Mutations at the interface of a minibinder and a Rhizobium immunity protein

Our target is immunity protein 8 of a polymorphic toxin system from Rhizobium, or possibly one domain of it: MVDTAHGIARRMIKLQISNIVAPDLPGDTWAIDLDAADGHEILDSHSVSFQIQFDVGPADRDWAEHFFVHVITPDGRGARGQKRKFVVLHEYSVSNLKQSLQTAVSACEKEDWEHSLVALRRRFLWEWDMPNG

Our starting design is a minibinder of 70 residues: MKYSRDNREVFLQYLSKLRDALVILKNDKGYSREELSKIRTRFYKKFGNFEGSDEELEKEIEEFLKDILR

Predicted starting complex, target first:
Amino acid sequence: MVDTAHGIARRMIKLQISNIVAPDLPGDTWAIDLDAADGHEILDSHSVSFQIQFDVGPADRDWAEHFFVHVITPDGRGARGQKRKFVVLHEYSVSNLKQSLQTAVSACEKEDWEHSLVALRRRFLWEWDMPNG
Amino acid sequence: MKYSRDNREVFLQYLSKLRDALVILKNDKGYSREELSKIRTRFYKKFGNFEGSDEELEKEIEEFLKDILR
């Protein structure tokens, strides 16, 4: 969004997702590559509930911050009553996860990182909002 | 070669230890979020596609953690 009413251009930063890890998934699916084009690791599942960890940061920087979110299908409501953030997929696949995450993260693109971080913290669990373990 | 079990469990175990180290750097050495983030990025770049044995992976990660906590 660009606001030119005061002669000042305001730009939204671009955000990049990386380093997606799903510790609860079996076998080779625990490290998720959103750019994998062949889809041979896509789980064709309508009943999933698992946590992922991932990084989000400005696309033009060499740093990112760490977030958590639960990936669920509509019947994955068993974890209600806990402080959790969810990404809801009609059906799990790497392609559907990629689309949903990219859409959610793009919606958090604001004028700078700190404003983007506020938006990200509403959708995802930020590492530094967690108690130290 | 017990590739999937050993490498997965080692890497996941050390993700927790990496977080513990980052907490120490944040609280005890005053590292900024950007500095902490760069350390995590280096960790993933170095170990995310590690091609050695589990013992080599464990040794390399321990050295990395020792170096950042120095």

Every structure and outcome here comes from computation, so treat the effects on binding as plausible predictions that have not been measured.

The site is made mostly of loops and is rich in tryptophan. On one side, the target's P23 and W30 meet R8, F11 and L12 from the binder's first helix. On the other, the target's W128 lies against the binder's L22, V23, K26, R33 and L36, while its neighbour E127 pairs with the binder's R19 and R40. The binder's second helix also runs past target residues D62 to H66. Each variant is built on the best design so far, the current lead, and compared with it.

We begin with L12S and L36S, and the variant is far inferior to the starting design by the score. In the starting binder, L12 rests on the target's P23 and W30, and L36 on the target's W128. With serines there, the binder can no longer be placed reliably on the target. Small polar side chains presumably cannot cover those rings, though we cannot divide the blame between the two mutations.

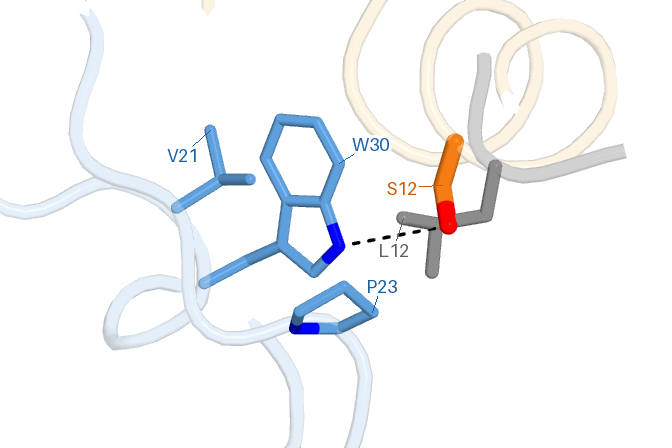
Binder mutation L12S, with the old side chain in gray, the new one in orange, and target residues V21, P23 and W30 in blue. Each close-up shows one of several predicted models, with close polar atoms joined by dashes; only those that persist from model to model count as bonds in the text.

Next come R8Q and R19N, both in the first helix, and by the score this pair is also far inferior. The binder's R8 makes hydrogen bonds to the target backbone at P23 and L25 and leans on the target's W30. Binder R19 bonds to the target backbone at E127 and P131 and forms a salt bridge with E127. The variant has no dependable predicted arrangement, probably because the neutral amides lack the reach and charge of arginine.

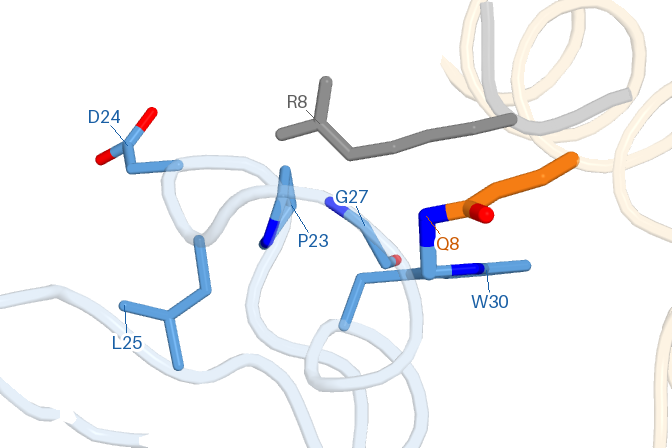
Binder mutation R8Q, with target residues P23, D24, L25, G27 and W30.

Combining Y3I with L12V gives a variant that is superior by the score. In the binder's opening loop, Y3 has no consistent partner, whereas I3 settles against the target's W30. V12 keeps the contacts that leucine makes with the target's P23 and W30. The added nonpolar contact at position 3 is a likely explanation, but this variant does not isolate it. Both mutations go into the current lead.

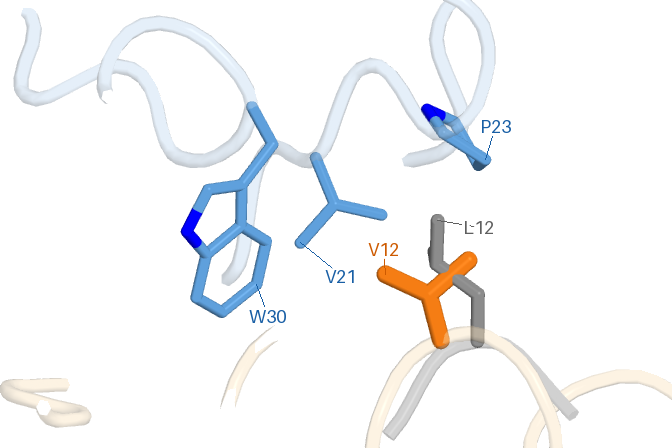
Binder mutation L12V, with target residues V21, P23 and W30.

R19S together with R33F is far inferior to the current lead by the score. S19 only grazes the target's E127, giving up arginine's salt bridge, its backbone hydrogen bonds and a contact with the target's M130. In the second helix, F33 still lies against the target's W126 and W128, but cannot replace the salt bridges to the target's E65 and E114. Removing two positive charges from this acidic surface appears costly.

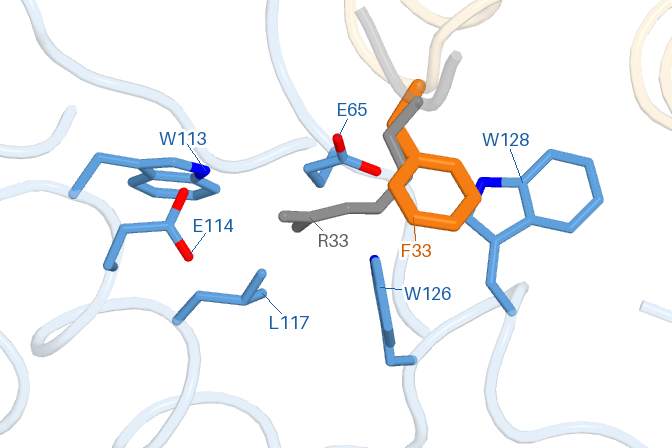
Binder mutation R33F, with target residues including E65, E114, W126 and W128.

The single mutation L15D proves far inferior by the score. L15, in the first helix, only brushes the target's V21 and Q53. D15 still brushes Q53, and the binder's R19 loses its contact with the target's M130. Such small changes hardly explain so large a drop. Perhaps a carboxylate is poorly tolerated in a sheltered position, or it unsettles the helix.

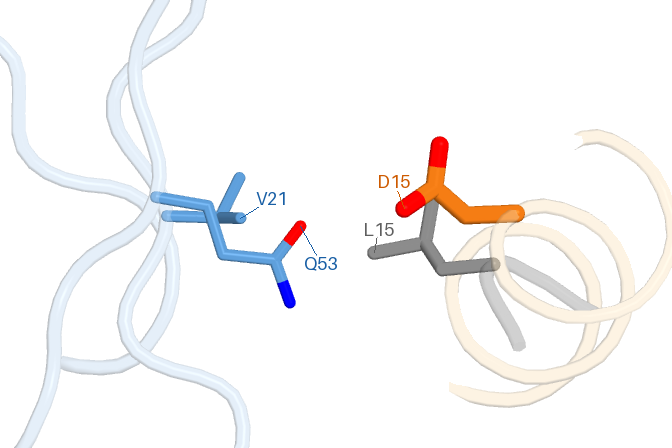
Binder mutation L15D, with target residues V21 and Q53.

In the second helix, S37A and Y44F make a variant that the score rates superior. S37 donates a hydrogen bond to the backbone of the target's A64. A37 instead sits against the target's W63, and the binder's T41 takes over the bond to A64. F44 touches the target's N19 just as tyrosine does, while the binder's R33 loses contact with the target's W128. The helix may benefit from gaining a nonpolar contact while keeping a backbone bond, though neither mutation can be credited alone. Both are carried forward.

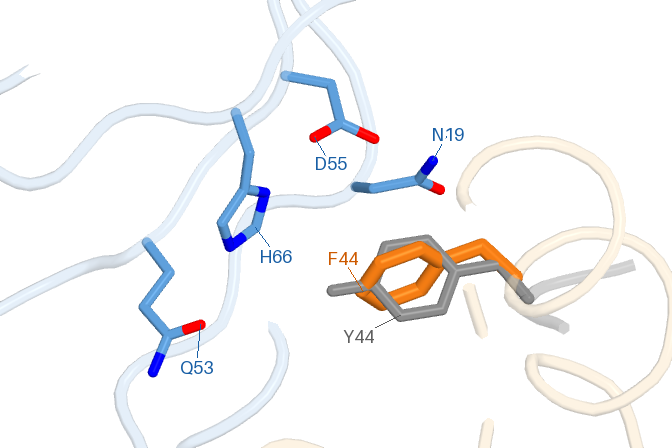
Binder mutation Y44F, with target residues N19, Q53, D55 and H66.

V12L restores the original leucine, and the result is superior by the score. Both side chains touch the target's P23 and W30, so the differences in contacts lie nearby: the binder's I3 now also reaches the target's A31, and the backbone of binder R5 forms a hydrogen bond to W30. Leucine is longer and suits a helix better than valine, which may help seat this end of the binder. This also suggests that the earlier gain comes from Y3I. The current lead now carries Y3I, S37A and Y44F.

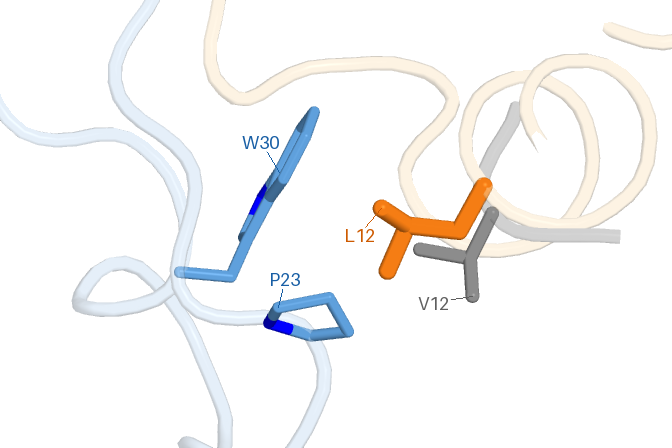
Binder mutation V12L, with target residues P23 and W30.

With S4N and R8K, we get a variant that is inferior by the score. In the binder's loop, N4 skims the target's W30, as serine does. K8 keeps hydrogen bonds to the target backbone at P23 and L25 and still leans on W30. The contacts therefore leave the result unexplained, although arginine's flat guanidinium group may fit here better than lysine's amine.

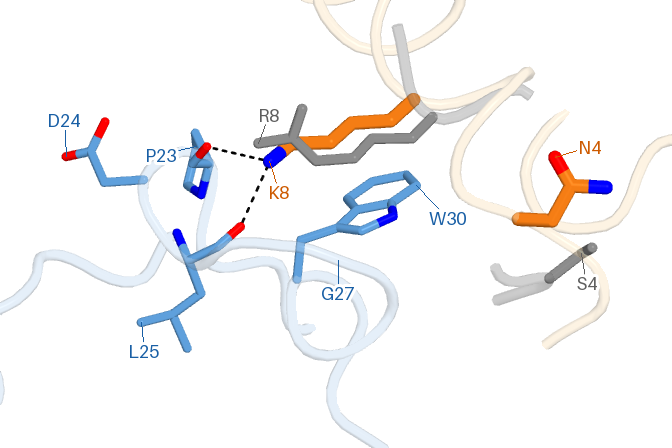
Binder mutations R8K and S4N, with target residues P23, D24, L25, G27 and W30.

Pairing R8K with R33F is likewise inferior by the score. This time K8 keeps its contacts with the target's L25 and W30 but loses the bond to P23, and the binder's R5 loses its backbone bond to W30. F33 touches the target's W126 and W128, at the price of the salt bridges to E65 and E114. Each mutation has now appeared in two inferior variants, which suggests a preference for arginine at both positions without proving either.

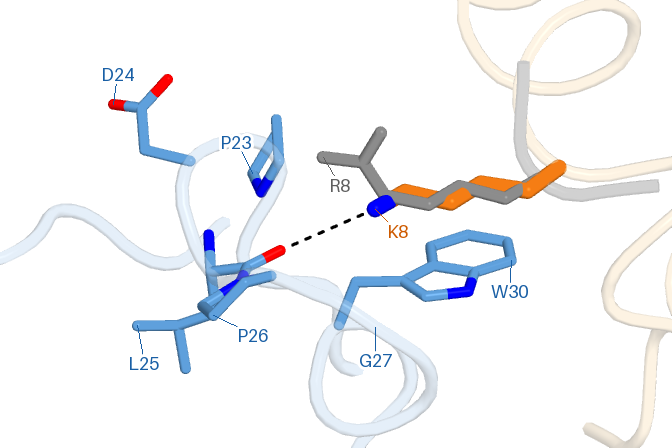
Binder mutation R8K, with target residues P23 to G27 and W30.

L22R, alone in the first helix, comes out inferior by the score. R22 keeps leucine's contact with the target's W128 and adds a salt bridge to the target's E127. However, the binder's R40 loses its own bridge to E127, instead forming one with the target's D55 and a hydrogen bond to H66. The backbone bond from binder R5 to target W30 also disappears. The new arginine seems to compete for a glutamate that already has partners, so its salt bridge merely replaces another.

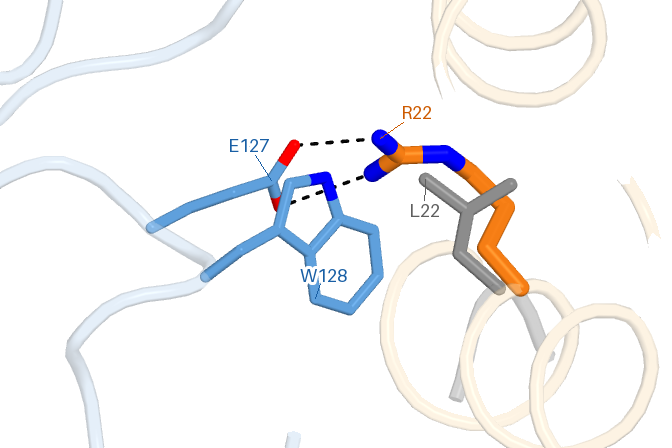
Binder mutation L22R, with target residues E127 and W128.

Now take I3M with V23T, a combination that is far inferior by the score. The binder's I3 touches the target's N19, W30 and A31, and M3 retains only W30. In the first helix, V23 rests on the target's W128 and N132, whereas T23 scarcely reaches W128. Binder R5 also loses contacts with the target's D28 and W30, and binder R19 loses its bond to the backbone of target E127. A flexible chain at one end and a polar hydroxyl at the other plausibly loosen both tryptophan patches at once.

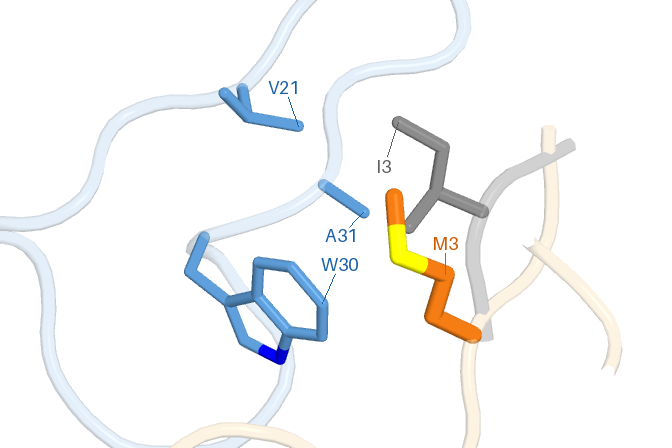
Binder mutation I3M, with the old binder laid onto the new pose, and target residues V21, W30 and A31.

By the score, I3F on its own is inferior. Like methionine, F3 touches the target's W30 but misses N19 and A31, and the binder's R5 again loses its packing against the target's D28 and its backbone bond to W30. Being hydrophobic is apparently not enough at this position. Having seen tyrosine, methionine and phenylalanine here, we can infer that isoleucine's compact, branched shape helps the loop lie close to the target.

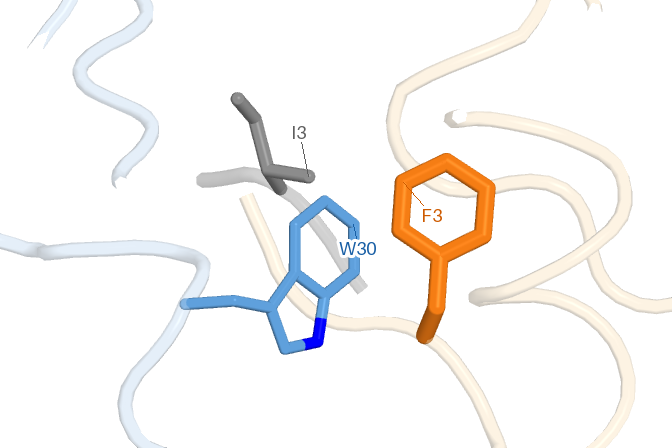
Binder mutation I3F, with the old binder laid onto the new pose, and target residue W30.

L12F and R40E together give a far inferior result by the score. F12 keeps the contacts with the target's P23 and W30 and adds one with V21. In the second helix, E40 still lies against the target's H66, but puts a negative charge beside the target's E127, where arginine makes a salt bridge. Charge repulsion is the natural suspect, though crowding by the larger ring at position 12 could contribute.

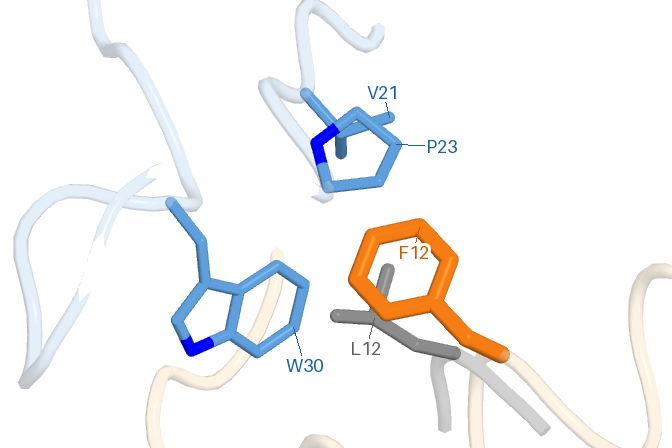
Binder mutation L12F, with target residues V21, P23 and W30.

The variant with M1H and R19I is far inferior by the score. The binder's first residue is peripheral either way, grazing the target's N19 as methionine and the target's D33 as histidine. I19 can make neither the salt bridge to the target's E127 nor the bonds to the backbone at E127 and P131. Binder I3 also slips off target N19, and binder R5 loses its bond to target W30. Asparagine, serine and isoleucine at binder position 19 all accompany large losses, which points to the arginine, even though each comes with a second mutation.

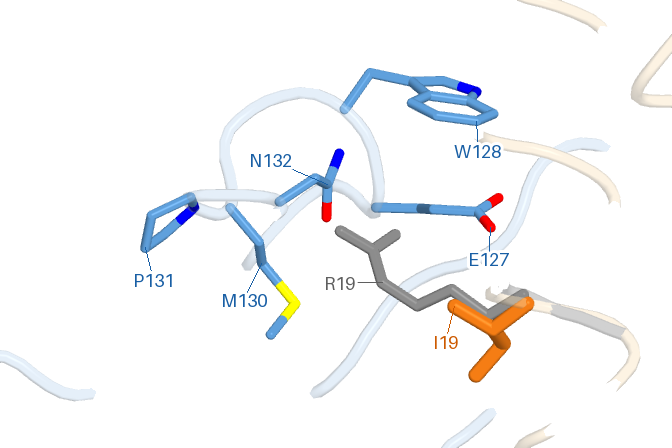
Binder mutation R19I, with target residues E127, W128, M130, P131 and N132.

For L22V with R40T, the score again indicates a far inferior variant. V22 still touches the target's W128, but T40 gives up the target's H66 and E127 and only just reaches D55. Binder R19 trades its bond to the backbone of E127 for one to H66, and binder R5 loses its bond to target W30. Both new side chains are shorter and branch near the backbone, so they may fill the interface less well and strain their helices.

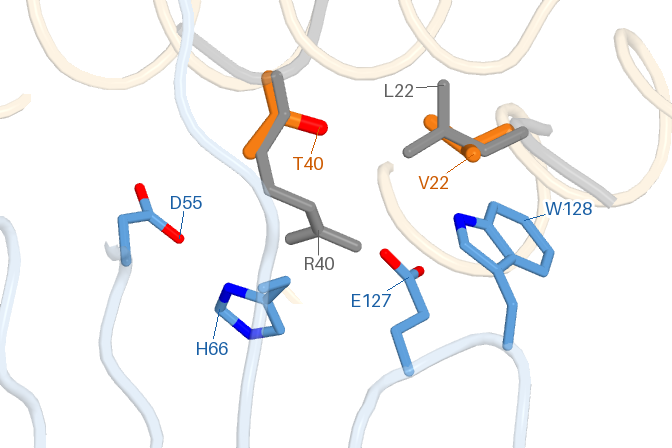
Binder mutations L22V and R40T, with target residues D55, H66, E127 and W128.

Back in the opening loop, S4V is inferior by the score. Serine only skims the target's W30, and valine makes no lasting contact at all. The other losses are indirect: binder I3 leaves target N19, binder R5 loses its backbone bond to target W30, and binder T41 leaves target W63. Valine may favor a different loop shape, which would explain how a residue with so little contact can matter.

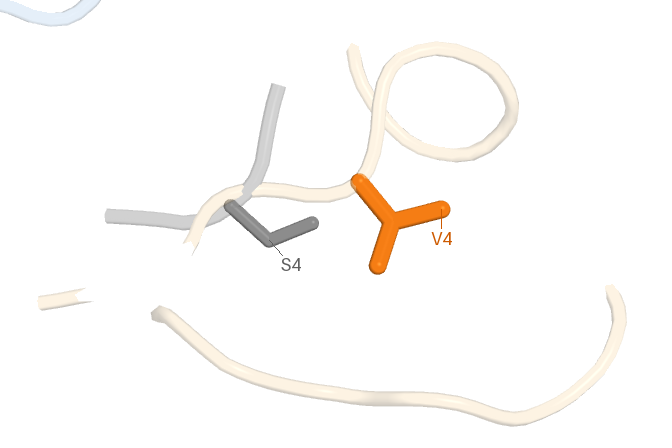
Binder mutation S4V, with the old binder laid onto the new pose and no target residue near enough to be drawn.

E34W, in the second helix, turns out inferior by the score. Glutamate and tryptophan both lie against the target's W63, and no other contact changes, so the contacts offer no clear cause. The large ring finds no additional partner and may simply leave more nonpolar surface exposed to water.

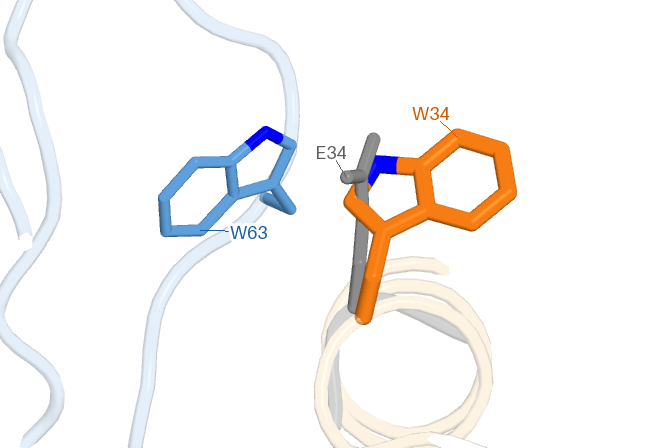
Binder mutation E34W, with target residue W63.

S4G with R40N is about level with the current lead by the score. G4 skims the target's W30 as serine does. N40 gives up the target's H66 and E127 but forms a hydrogen bond to D55, while binder R19 picks up H66 and loses its bond to the backbone of E127. In the loop, binder M1 gains target A31, binder I3 loses target N19, and binder R5 loses its bond to target W30. These exchanges seem to balance, suggesting that neither the R40 salt bridge nor that R5 bond is indispensable. The current lead stays as it is.

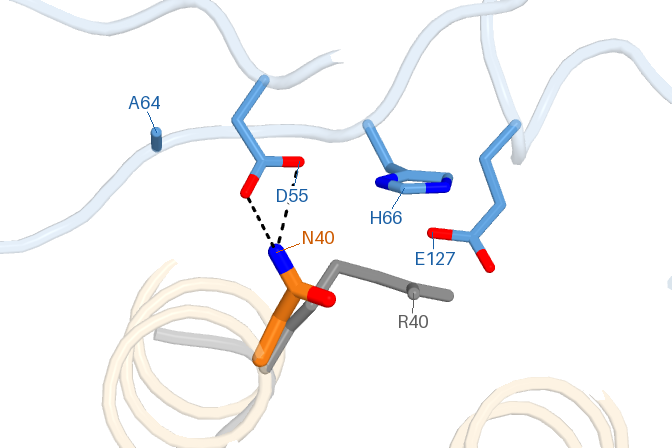
Binder mutation R40N, with target residues D55, A64, H66 and E127.

The best design overall carries Y3I, S37A and Y44F. It is far superior to the starting design by the score, and its interface is predicted with confidence. Here is its sequence: MKISRDNREVFLQYLSKLRDALVILKNDKGYSREELAKIRTRFFKKFGNFEGSDEELEKEIEEFLKDILR

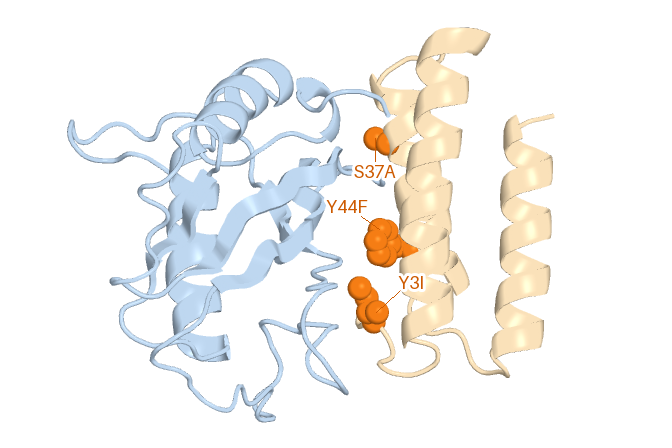
The whole final complex, with the target in pale blue, the binder in pale orange, and the side chains that differ from the start as orange spheres.

So what does this target want from a binder? The predictions favor well-fitted nonpolar side chains around its tryptophans. Against the target's W30, that means the binder's I3, F11 and L12, with isoleucine preferred to phenylalanine at position 3 and leucine to valine at position 12. Against the target's W128, it means the binder's L22, V23 and L36. Along the second helix, the favored combination puts binder A37 on target W63, binder T41 on the backbone of target A64, and binder F44 on target N19.

The predictions also favor long, positively charged hydrogen bond donors around those patches, although this evidence comes from paired mutations. The case is strongest for binder R19, which engages the target's E127 and P131. Binder R8 reaches the target backbone at P23 and L25, and binder R33 pairs with the target's E65 and E114. Binder position 40 suits arginine, with asparagine a possible alternative.

In the binder, the predictions argue against negative charge at positions 15 and 40, small polar residues in the nonpolar patches, a competing arginine at 22, valine at 4 and tryptophan at 34.